Student: What surface does this minibinder cover on the ribosomal RNA small subunit methyltransferase from Clostridia?

The target sequence is MITTREMLFALPGLELSLEIVANVEELVTDPEDDDQIPYWAELWPAARGLARYIWERIDFQGGTVLELGAGLGLPGLVAACKGGRVTFTDYKPESLEIIARNAARNGIKNFSCLLADWRDFRAEQCFDWIIGSDVLYNPALNPYVTGVLQSSLKPGGQLIFAHPSRPVTLEYLKGLIASWGLREERHSIRVLVGEPGVPEFHLSVDIHHLYQEKQQR

The 69-residue starting binder is MKKLTKKERIRKTVAKKMLKFLAEGMLEVLSPDGYNYYAYMFNIYKKRLTEEDVKEVLEEVKKEKEEQQ

Predicted complex (target, then binder):
């Protein structure tokens, strides 16, 4: 059982009580193994920005949502609050365990978890929405993400990606938009951050909302 | 020199690798918004480490950057 501590995530009209990892050593047997470093266990500002964008702008109306690289699952939990039927996916089983605890803790029942690596990704369904926060950071992995999108996004489906203005992510998205003929809405979402000993201030998170223009006939 | 338990060594190594990742992000981004994102997260992890640990990470990042040319 992973030891956790409580954190509150709040927006106007929404409060989620989250469990976050308290003792990283419980997740790591060899800290020199870079694959064991628990990046997924941090609540990144990109995830906060994606969560805010979803809360303020999106109504899923019962549509299916895949969250790639879900980590602690905050954007997907908010998507569930906005009518999404969410499948959380990550290659770390500990991530999905924490997500399930957080869903239960907040009374969110209509979700699934999928343990999968992008290099060998297989879902049993396609999705109306695919979302991800900071999942397009590694050019060696980004072609596998394209494969996931190709196999998992329904025709006419939509994509929402958040990141901290990474050049590699911007380049990837430019290529995807051109090759798939996508329309892009680009947003800068401000998130308020602060901790003891760190001045409180706003950070900006880049949001890319991608979809096909409605075909008339 | 302070002796660390196994758990303390793991926590320290994880924090140092996170700090290194964040420092690398600060060097890669050119926009003020991207820099501030990484700088904020860097300051969180910096507080979990000694000044000596932080200096070691920054020297490592500097050395690796110079080798990339």
């Amino acid at each position: 059982m992973i030891t956790t501590r409580e954190m509150l995530f709040a927006l106007p009209g929404l409060e989620l009580s989250l469990e976050i990892v308290a003792n990283v050593e419980e997740l790591v047997t060899d800290p020199e193994d870079d694959d064991q470093i628990p990046y997924w266990a941090e609540l990144w500002p990109a995830a906060r920005g994606l969560a805010r964008y979803i809360w303020e702008r999106i109504d899923f109306q019962g549509g299916t949502v895949l969250e790639l690289g879900a980590g602690l699952g905050l954007p997907g939990l908010v998507a569930a609050c906005k009518g999404g039927r969410v499948t959380f996916t990550d290659y770390k089983p500990e991530s999905l365990e924490i997500i399930a605890r957080n869903a239960a803790r907040n009374g969110i029942k209509n979700f699934s978890c999928l343990l999968a690596d992008w290099r060998d990704f297989r879902a049993e369904q396609c999705f109306d929405w695919i979302i991800g926060s900071d999942v397009l950071y590694n050019p060696a992995l980004n072609p596998y993400v394209t494969g996931v999108l190709q196999s998992s996004l329904k025709p006419g489906g939509q994509l929402i990606f958040a990141h901290p203005s990474r050049p590699v992510t911007l380049e990837y998205l430019k290529g995807l938009i051109a090759s798939w003929g996508l329309r892009e809405e680009r947003h800068s979402i401000r998130v308020l951050v602060g901790e003891p000993g760190v001045p409180e201030f706003h950070l900006s998170v880049d949001i890319h909302h991608l979809y096909q223009e409605k075909q008339q006939r | 020199m302070k002796k660390l338990t196994k758990k303390e060594r793991i926590r320290k190594t994880v924090a140092k690798k996170m700090l290194k990742f964040l420092a690398e992000g600060m060097l890669e981004v050119l926009s003020p918004d991207g820099y501030n994102y990484y700088a904020y997260m860097f300051n969180i992890y910096k507080k979990r480490l000694t000044e000596e640990d932080v200096k070691e990470v920054l020297e490592e990042v500097k050395k690796e950057k110079e080798e990339q040319q």

Tutor: Two binder helices lie across nonpolar target side chains, including Val28, Tyr39, Trp44 and Phe201, interspersed with charged ones such as Glu25, Asp34 and Arg166. All structures and mutation effects here come from computational prediction, not measurement. Each candidate is compared with the best design so far, the reference.

Student: What does T13E+D33K+Y40K+M41K do?

Tutor: It is strongly disfavored by the calculation. In the reference, binder Tyr40 rests against target Val193, Phe201 and Leu203, and binder Met41 against target Trp44 and Pro45. Adding several charges may be too much for this surface, but the candidate cannot be placed reliably and no single mutation can be blamed.

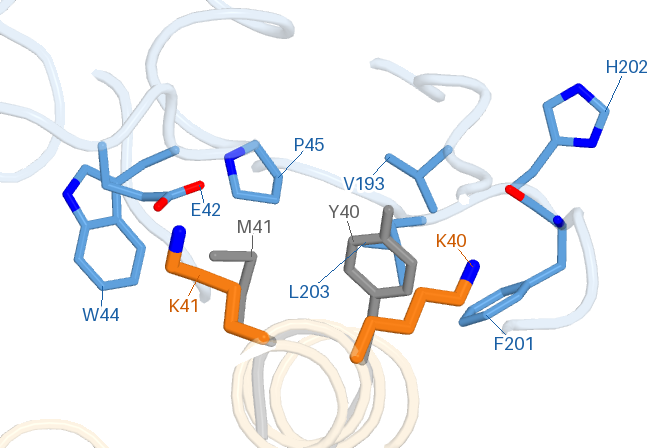
Y40K+M41K laid onto the reference pose, with old side chains gray, new ones orange and target residues, including Trp44 and Phe201, blue. In every panel, a dashed line is a polar contact in that particular model; the discussion ignores those that don't recur across predictions.

Student: And R11K+N36A+Y40F?

Tutor: This candidate underperforms in silico. Binder Lys11 still touches target Glu25 but lacks the arginine's salt bridge. Phe40 keeps target Phe201 while losing the tyrosine's wider packing and its hydrogen bond to the target Gly194 backbone. Binder Asn36 has little contact to lose.

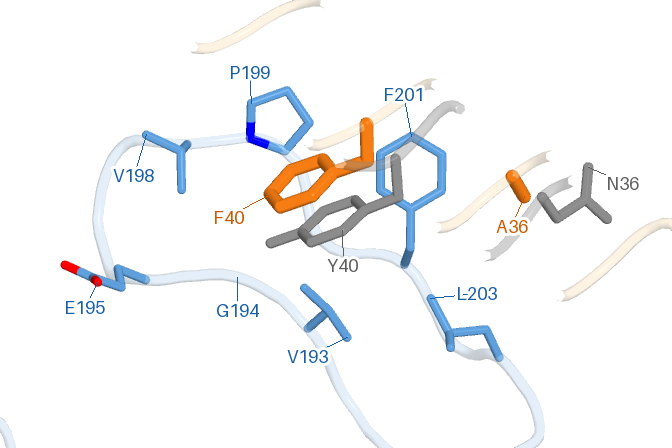
Y40F+N36A beside target Gly194, Phe201 and Leu203.

Student: How about M41K+K47G?

Tutor: The pair is predicted to be tolerated, without gain, so the reference stays. The binder shifts, with position 41 trading target Trp44 and Pro45 for Val193, and Gly47 giving up the contacts with target Gly197 and Val198. New contacts from binder Met18 and Phe21 may compensate.

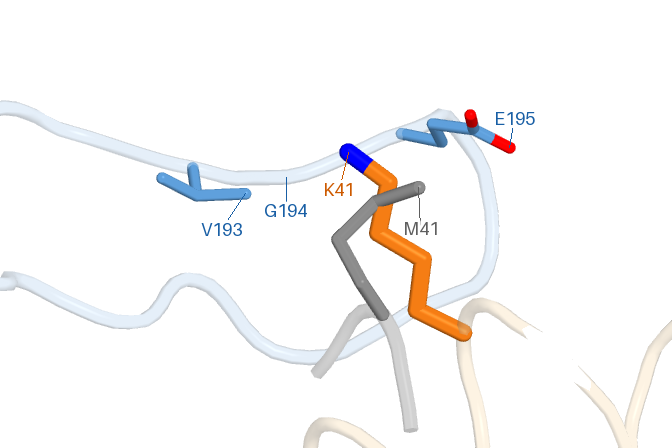
M41K near target Val193 and Glu195, with the old binder laid onto the new pose.

Student: What happens with K7R+I10R+Y40F?

Tutor: It is predicted to destabilize the complex greatly. Binder positions 7 and 10 both lose target Glu25, although Arg10 gains a hydrogen bond to the target Val28 backbone. Phe40 again retains only target Phe201. Losses on both helices may add up.

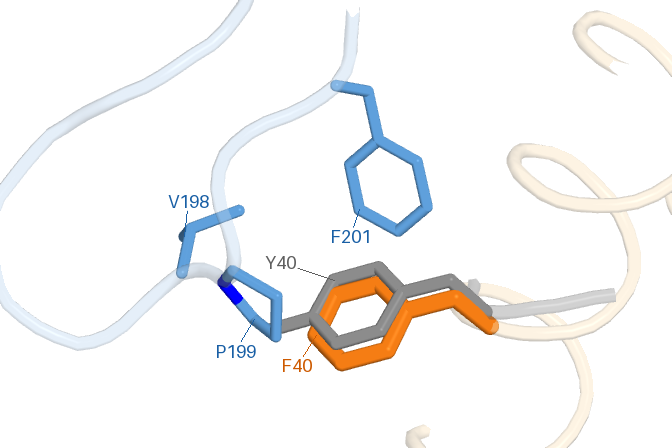
Y40F near target Val198, Pro199 and Phe201, with the old binder laid onto the new pose.

Student: And I44F+R48H?

Tutor: The calculation disfavors it. Binder Ile44 lies against target Glu195 and binder Arg48 grazes target Glu42, whereas neither replacement holds a contact. The rings may suit this acidic edge poorly.

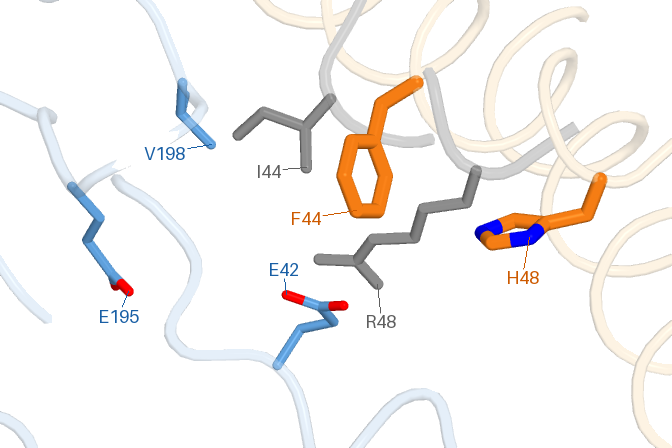
I44F+R48H with target Glu42, Glu195 and Val198.

Student: What about L22H+G25I+G34H?

Tutor: It outperforms the reference in silico and takes its place. In a shifted pose, binder His22 keeps the contact with target Trp44, and Ile25 joins it there. Binder His34 packs against target Pro164 and Leu203 and hydrogen-bonds to the Ser204 backbone. Side chains plausibly fill space the glycines left empty, though the individual contributions are not separated.

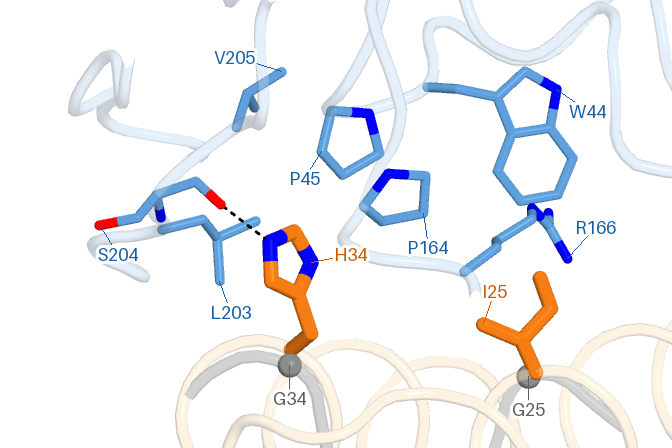
G34H+G25I near target Trp44, Pro164 and Ser204, with the old binder laid onto the new pose.

Student: On that background, what does K17D+I25V do?

Tutor: It is predicted to be damaging. Binder Lys17 forms a salt bridge with target Asp34, and aspartate puts a like charge there instead. The shorter Val25 also loses target Trp44. Either change could account for the decline.

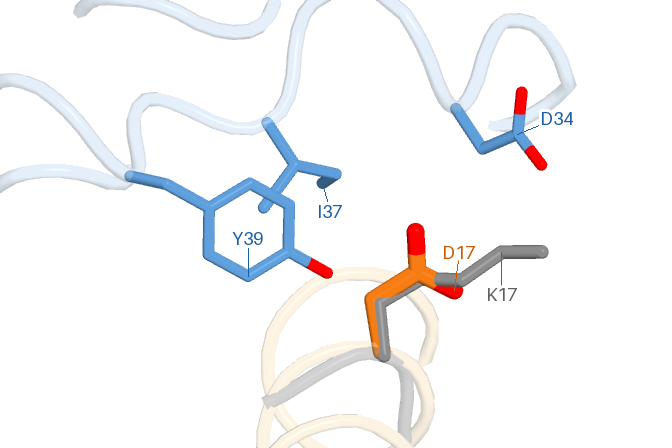
K17D beside target Asp34, Ile37 and Tyr39.

Student: And R11A+E28R+L30E+Y38I?

Tutor: It comes out about level in silico and is not kept. The binder loses its salt bridges to target Glu25 and Arg166, along with Tyr38's packing against target Trp44 and Pro45, while its Glu30 makes no lasting contact. The pose shifts, and fresh contacts from binder Lys17, Met18 and Phe21 may offset the losses.

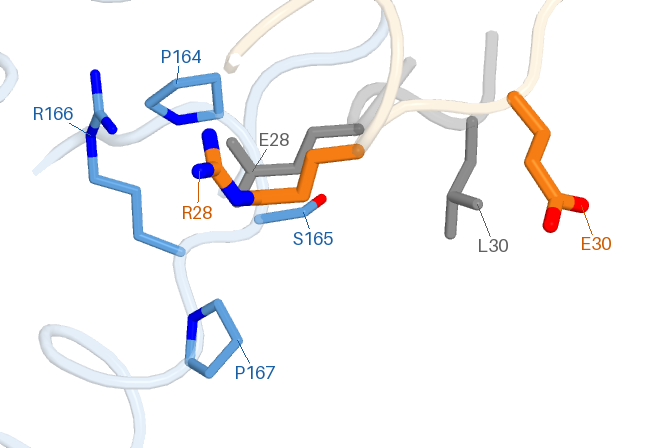
E28R+L30E near target Ser165 and Arg166, with the old binder laid onto the new pose.

Student: How does R9K+I10E+R11K+F21E fare?

Tutor: It underperforms badly in silico. Binder Glu10 loses most of the isoleucine's packing against target Val28, Thr29 and Pro31. Glu21 hydrogen-bonds to target Tyr39, but sets a charge against target Trp44, probably a poor exchange for a phenyl ring. Lys11 lacks the salt bridge to target Glu25, and binder position 9 is peripheral either way.

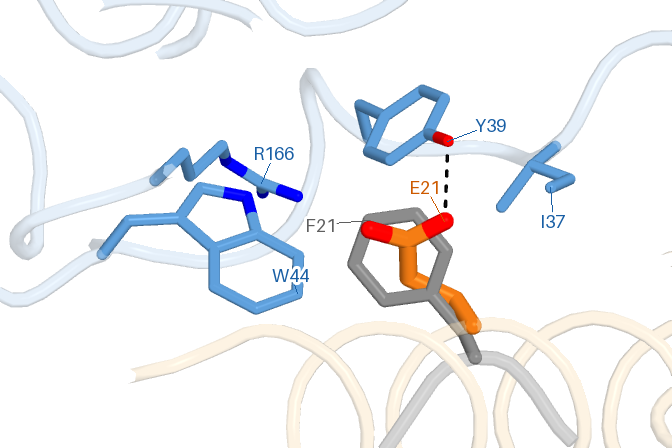
F21E beside target Tyr39 and Trp44.

Student: What of K17F+F21L+H22Y+Y45F?

Tutor: These mutations are predicted to be tolerated, leaving the reference unchanged. Binder Phe17 trades the salt bridge for contact with target Tyr39, while Leu21 and Tyr22 both stay on target Trp44. Phe45 loses only a glancing contact with target Glu42. Preserved nonpolar packing may explain the even result.

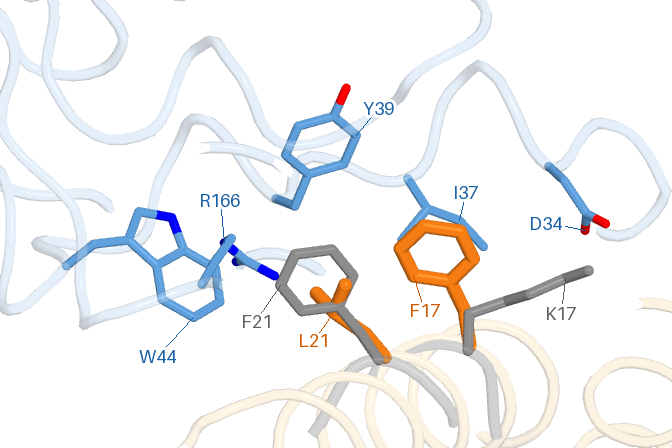
K17F+F21L with target Asp34, Tyr39 and Trp44.

Student: And K6E+M18F+Y35R+Y40F?

Tutor: The calculation favors this candidate, which becomes the reference. Where binder Met18 touches only target Tyr39, Phe18 also reaches Val24, Ile37 and Pro38. That fuller packing is a likely contributor, though it is not isolated. Glu6 loses a hydrogen bond to the target Thr29 backbone, and binder Arg35 stays off the interface. Phe40 keeps the tyrosine's contacts, and in this pose there is no hydrogen bond to target Gly194 to lose.

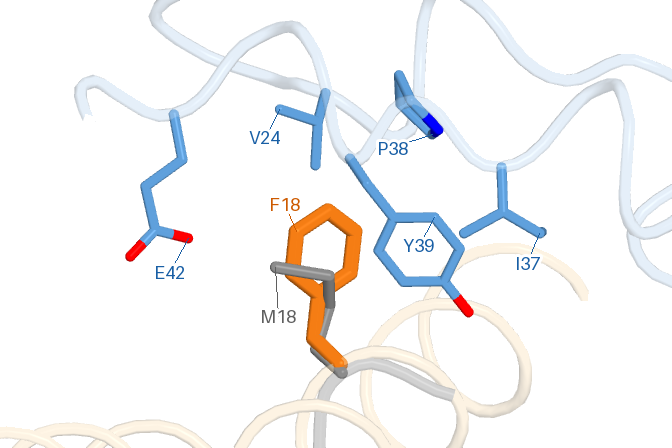
M18F among target Val24, Ile37, Pro38 and Tyr39.

Student: What does V14E+E28G do from there?

Tutor: It is predicted to be severely damaging, and no reliable pose emerges. In the reference, binder Val14 sits against target Val28, and binder Glu28 pairs with target Arg166. Glutamate at 14 may bury a charge, while glycine removes the salt bridge and could loosen the helix.

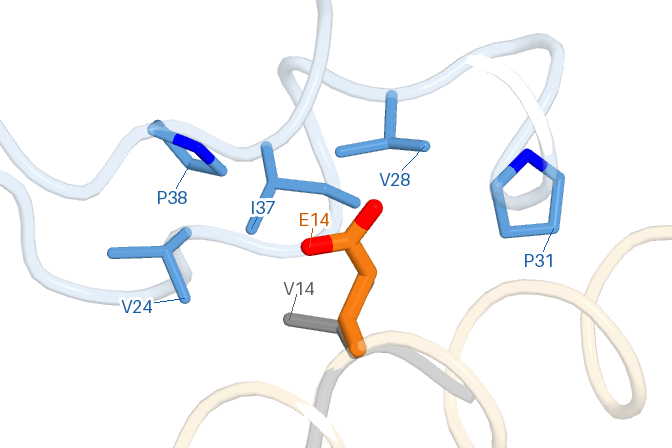
V14E laid onto the reference pose near target Val24, Val28 and Ile37.

Student: And F18R+F21E?

Tutor: The calculation strongly disfavors it. Binder Arg18 gains a salt bridge to target Glu42 but leaves the nonpolar patch, and Glu21 keeps target Tyr39 while losing Trp44 and Tyr137. The new ion pair apparently cannot replace the packing of both rings.

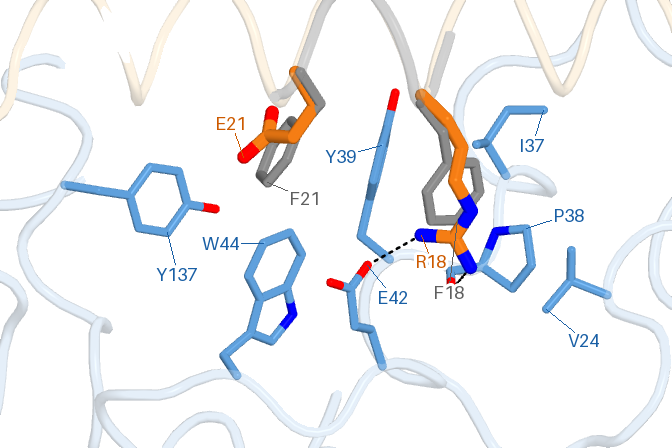
F18R+F21E with target Tyr39, Glu42 and Trp44.

Student: How about K17F+F18V+Y45R?

Tutor: A large destabilization of the complex is predicted. Binder Val18 reaches only target Val24, and Phe17 exchanges target Asp34 and Ile37 for Pro31. Arg45 forms salt bridges with target Glu25 and Glu42, seemingly to little avail. Since K17F is tolerated in another combination, suspicion falls on the small valine, without proof.

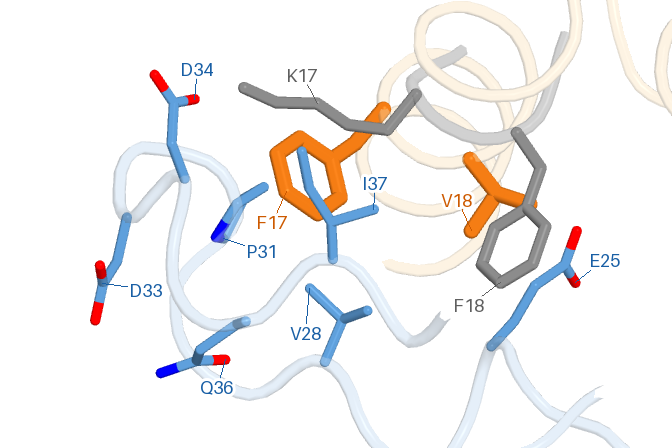
F18V+K17F near target Pro31, Asp34 and Ile37.

Student: And L19A+E24L?

Tutor: It is predicted to be advantageous and becomes the reference. Neither binder position holds a target contact before or after. Binder Ile25 newly touches target Arg166, but the contacts do not really explain the gain.

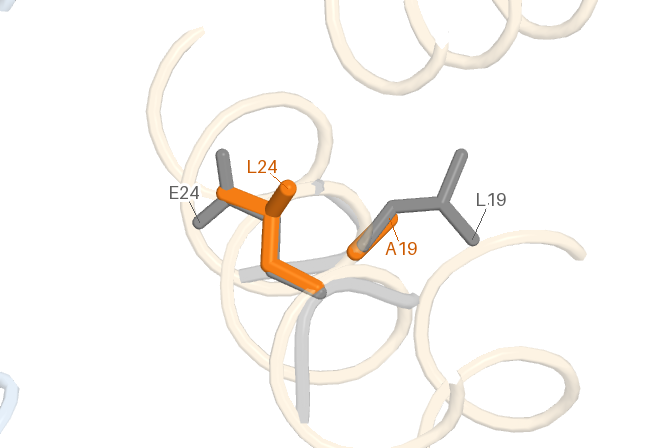
L19A+E24L, with no target residue close enough to draw.

Student: Which design is best overall?

Tutor: That one, which far outperforms the start in silico. It carries K6E+M18F+L19A+L22H+E24L+G25I+G34H+Y35R+Y40F.

Its sequence is MKKLTEKERIRKTVAKKFAKFHALIMLEVLSPDHRNYYAFMFNIYKKRLTEEDVKEVLEEVKKEKEEQQ

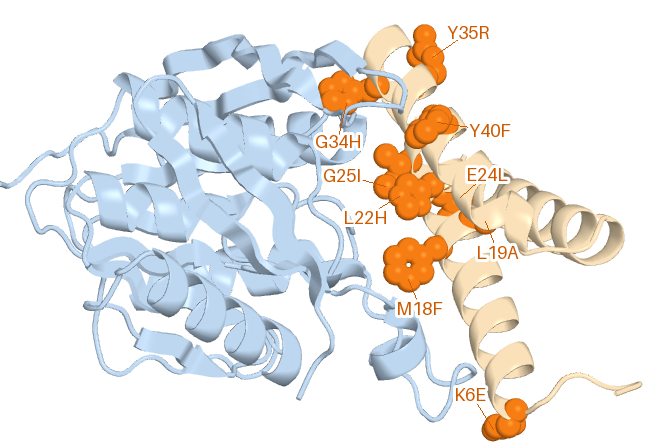
The final complex, with the target pale blue, the binder pale orange and side chains that differ from the start as orange spheres.

Student: So what does this target want from a binder?

Tutor: The predictions favor well-filled nonpolar contacts. On the first helix, that means aliphatic Ile10 and Val14 against target Val28, a large ring at 18 against target Val24, Ile37, Pro38 and Tyr39, and hydrophobic side chains at 21 and 25 against target Trp44. On the second, His34 combines packing with a hydrogen bond to the target Ser204 backbone, while aromatics at 37 and 40 cover target Phe201.

Binder Lys17 and Glu28 complement target Asp34 and Arg166, although each salt bridge can be lost without predicted cost in some combinations. The calculations argue against candidates that place charges at binder positions 10, 14, 18, 21 or 40, shrink the side chain at 18, or set an acid beside target Asp34. Because the mutations come in groups, these preferences remain inferences.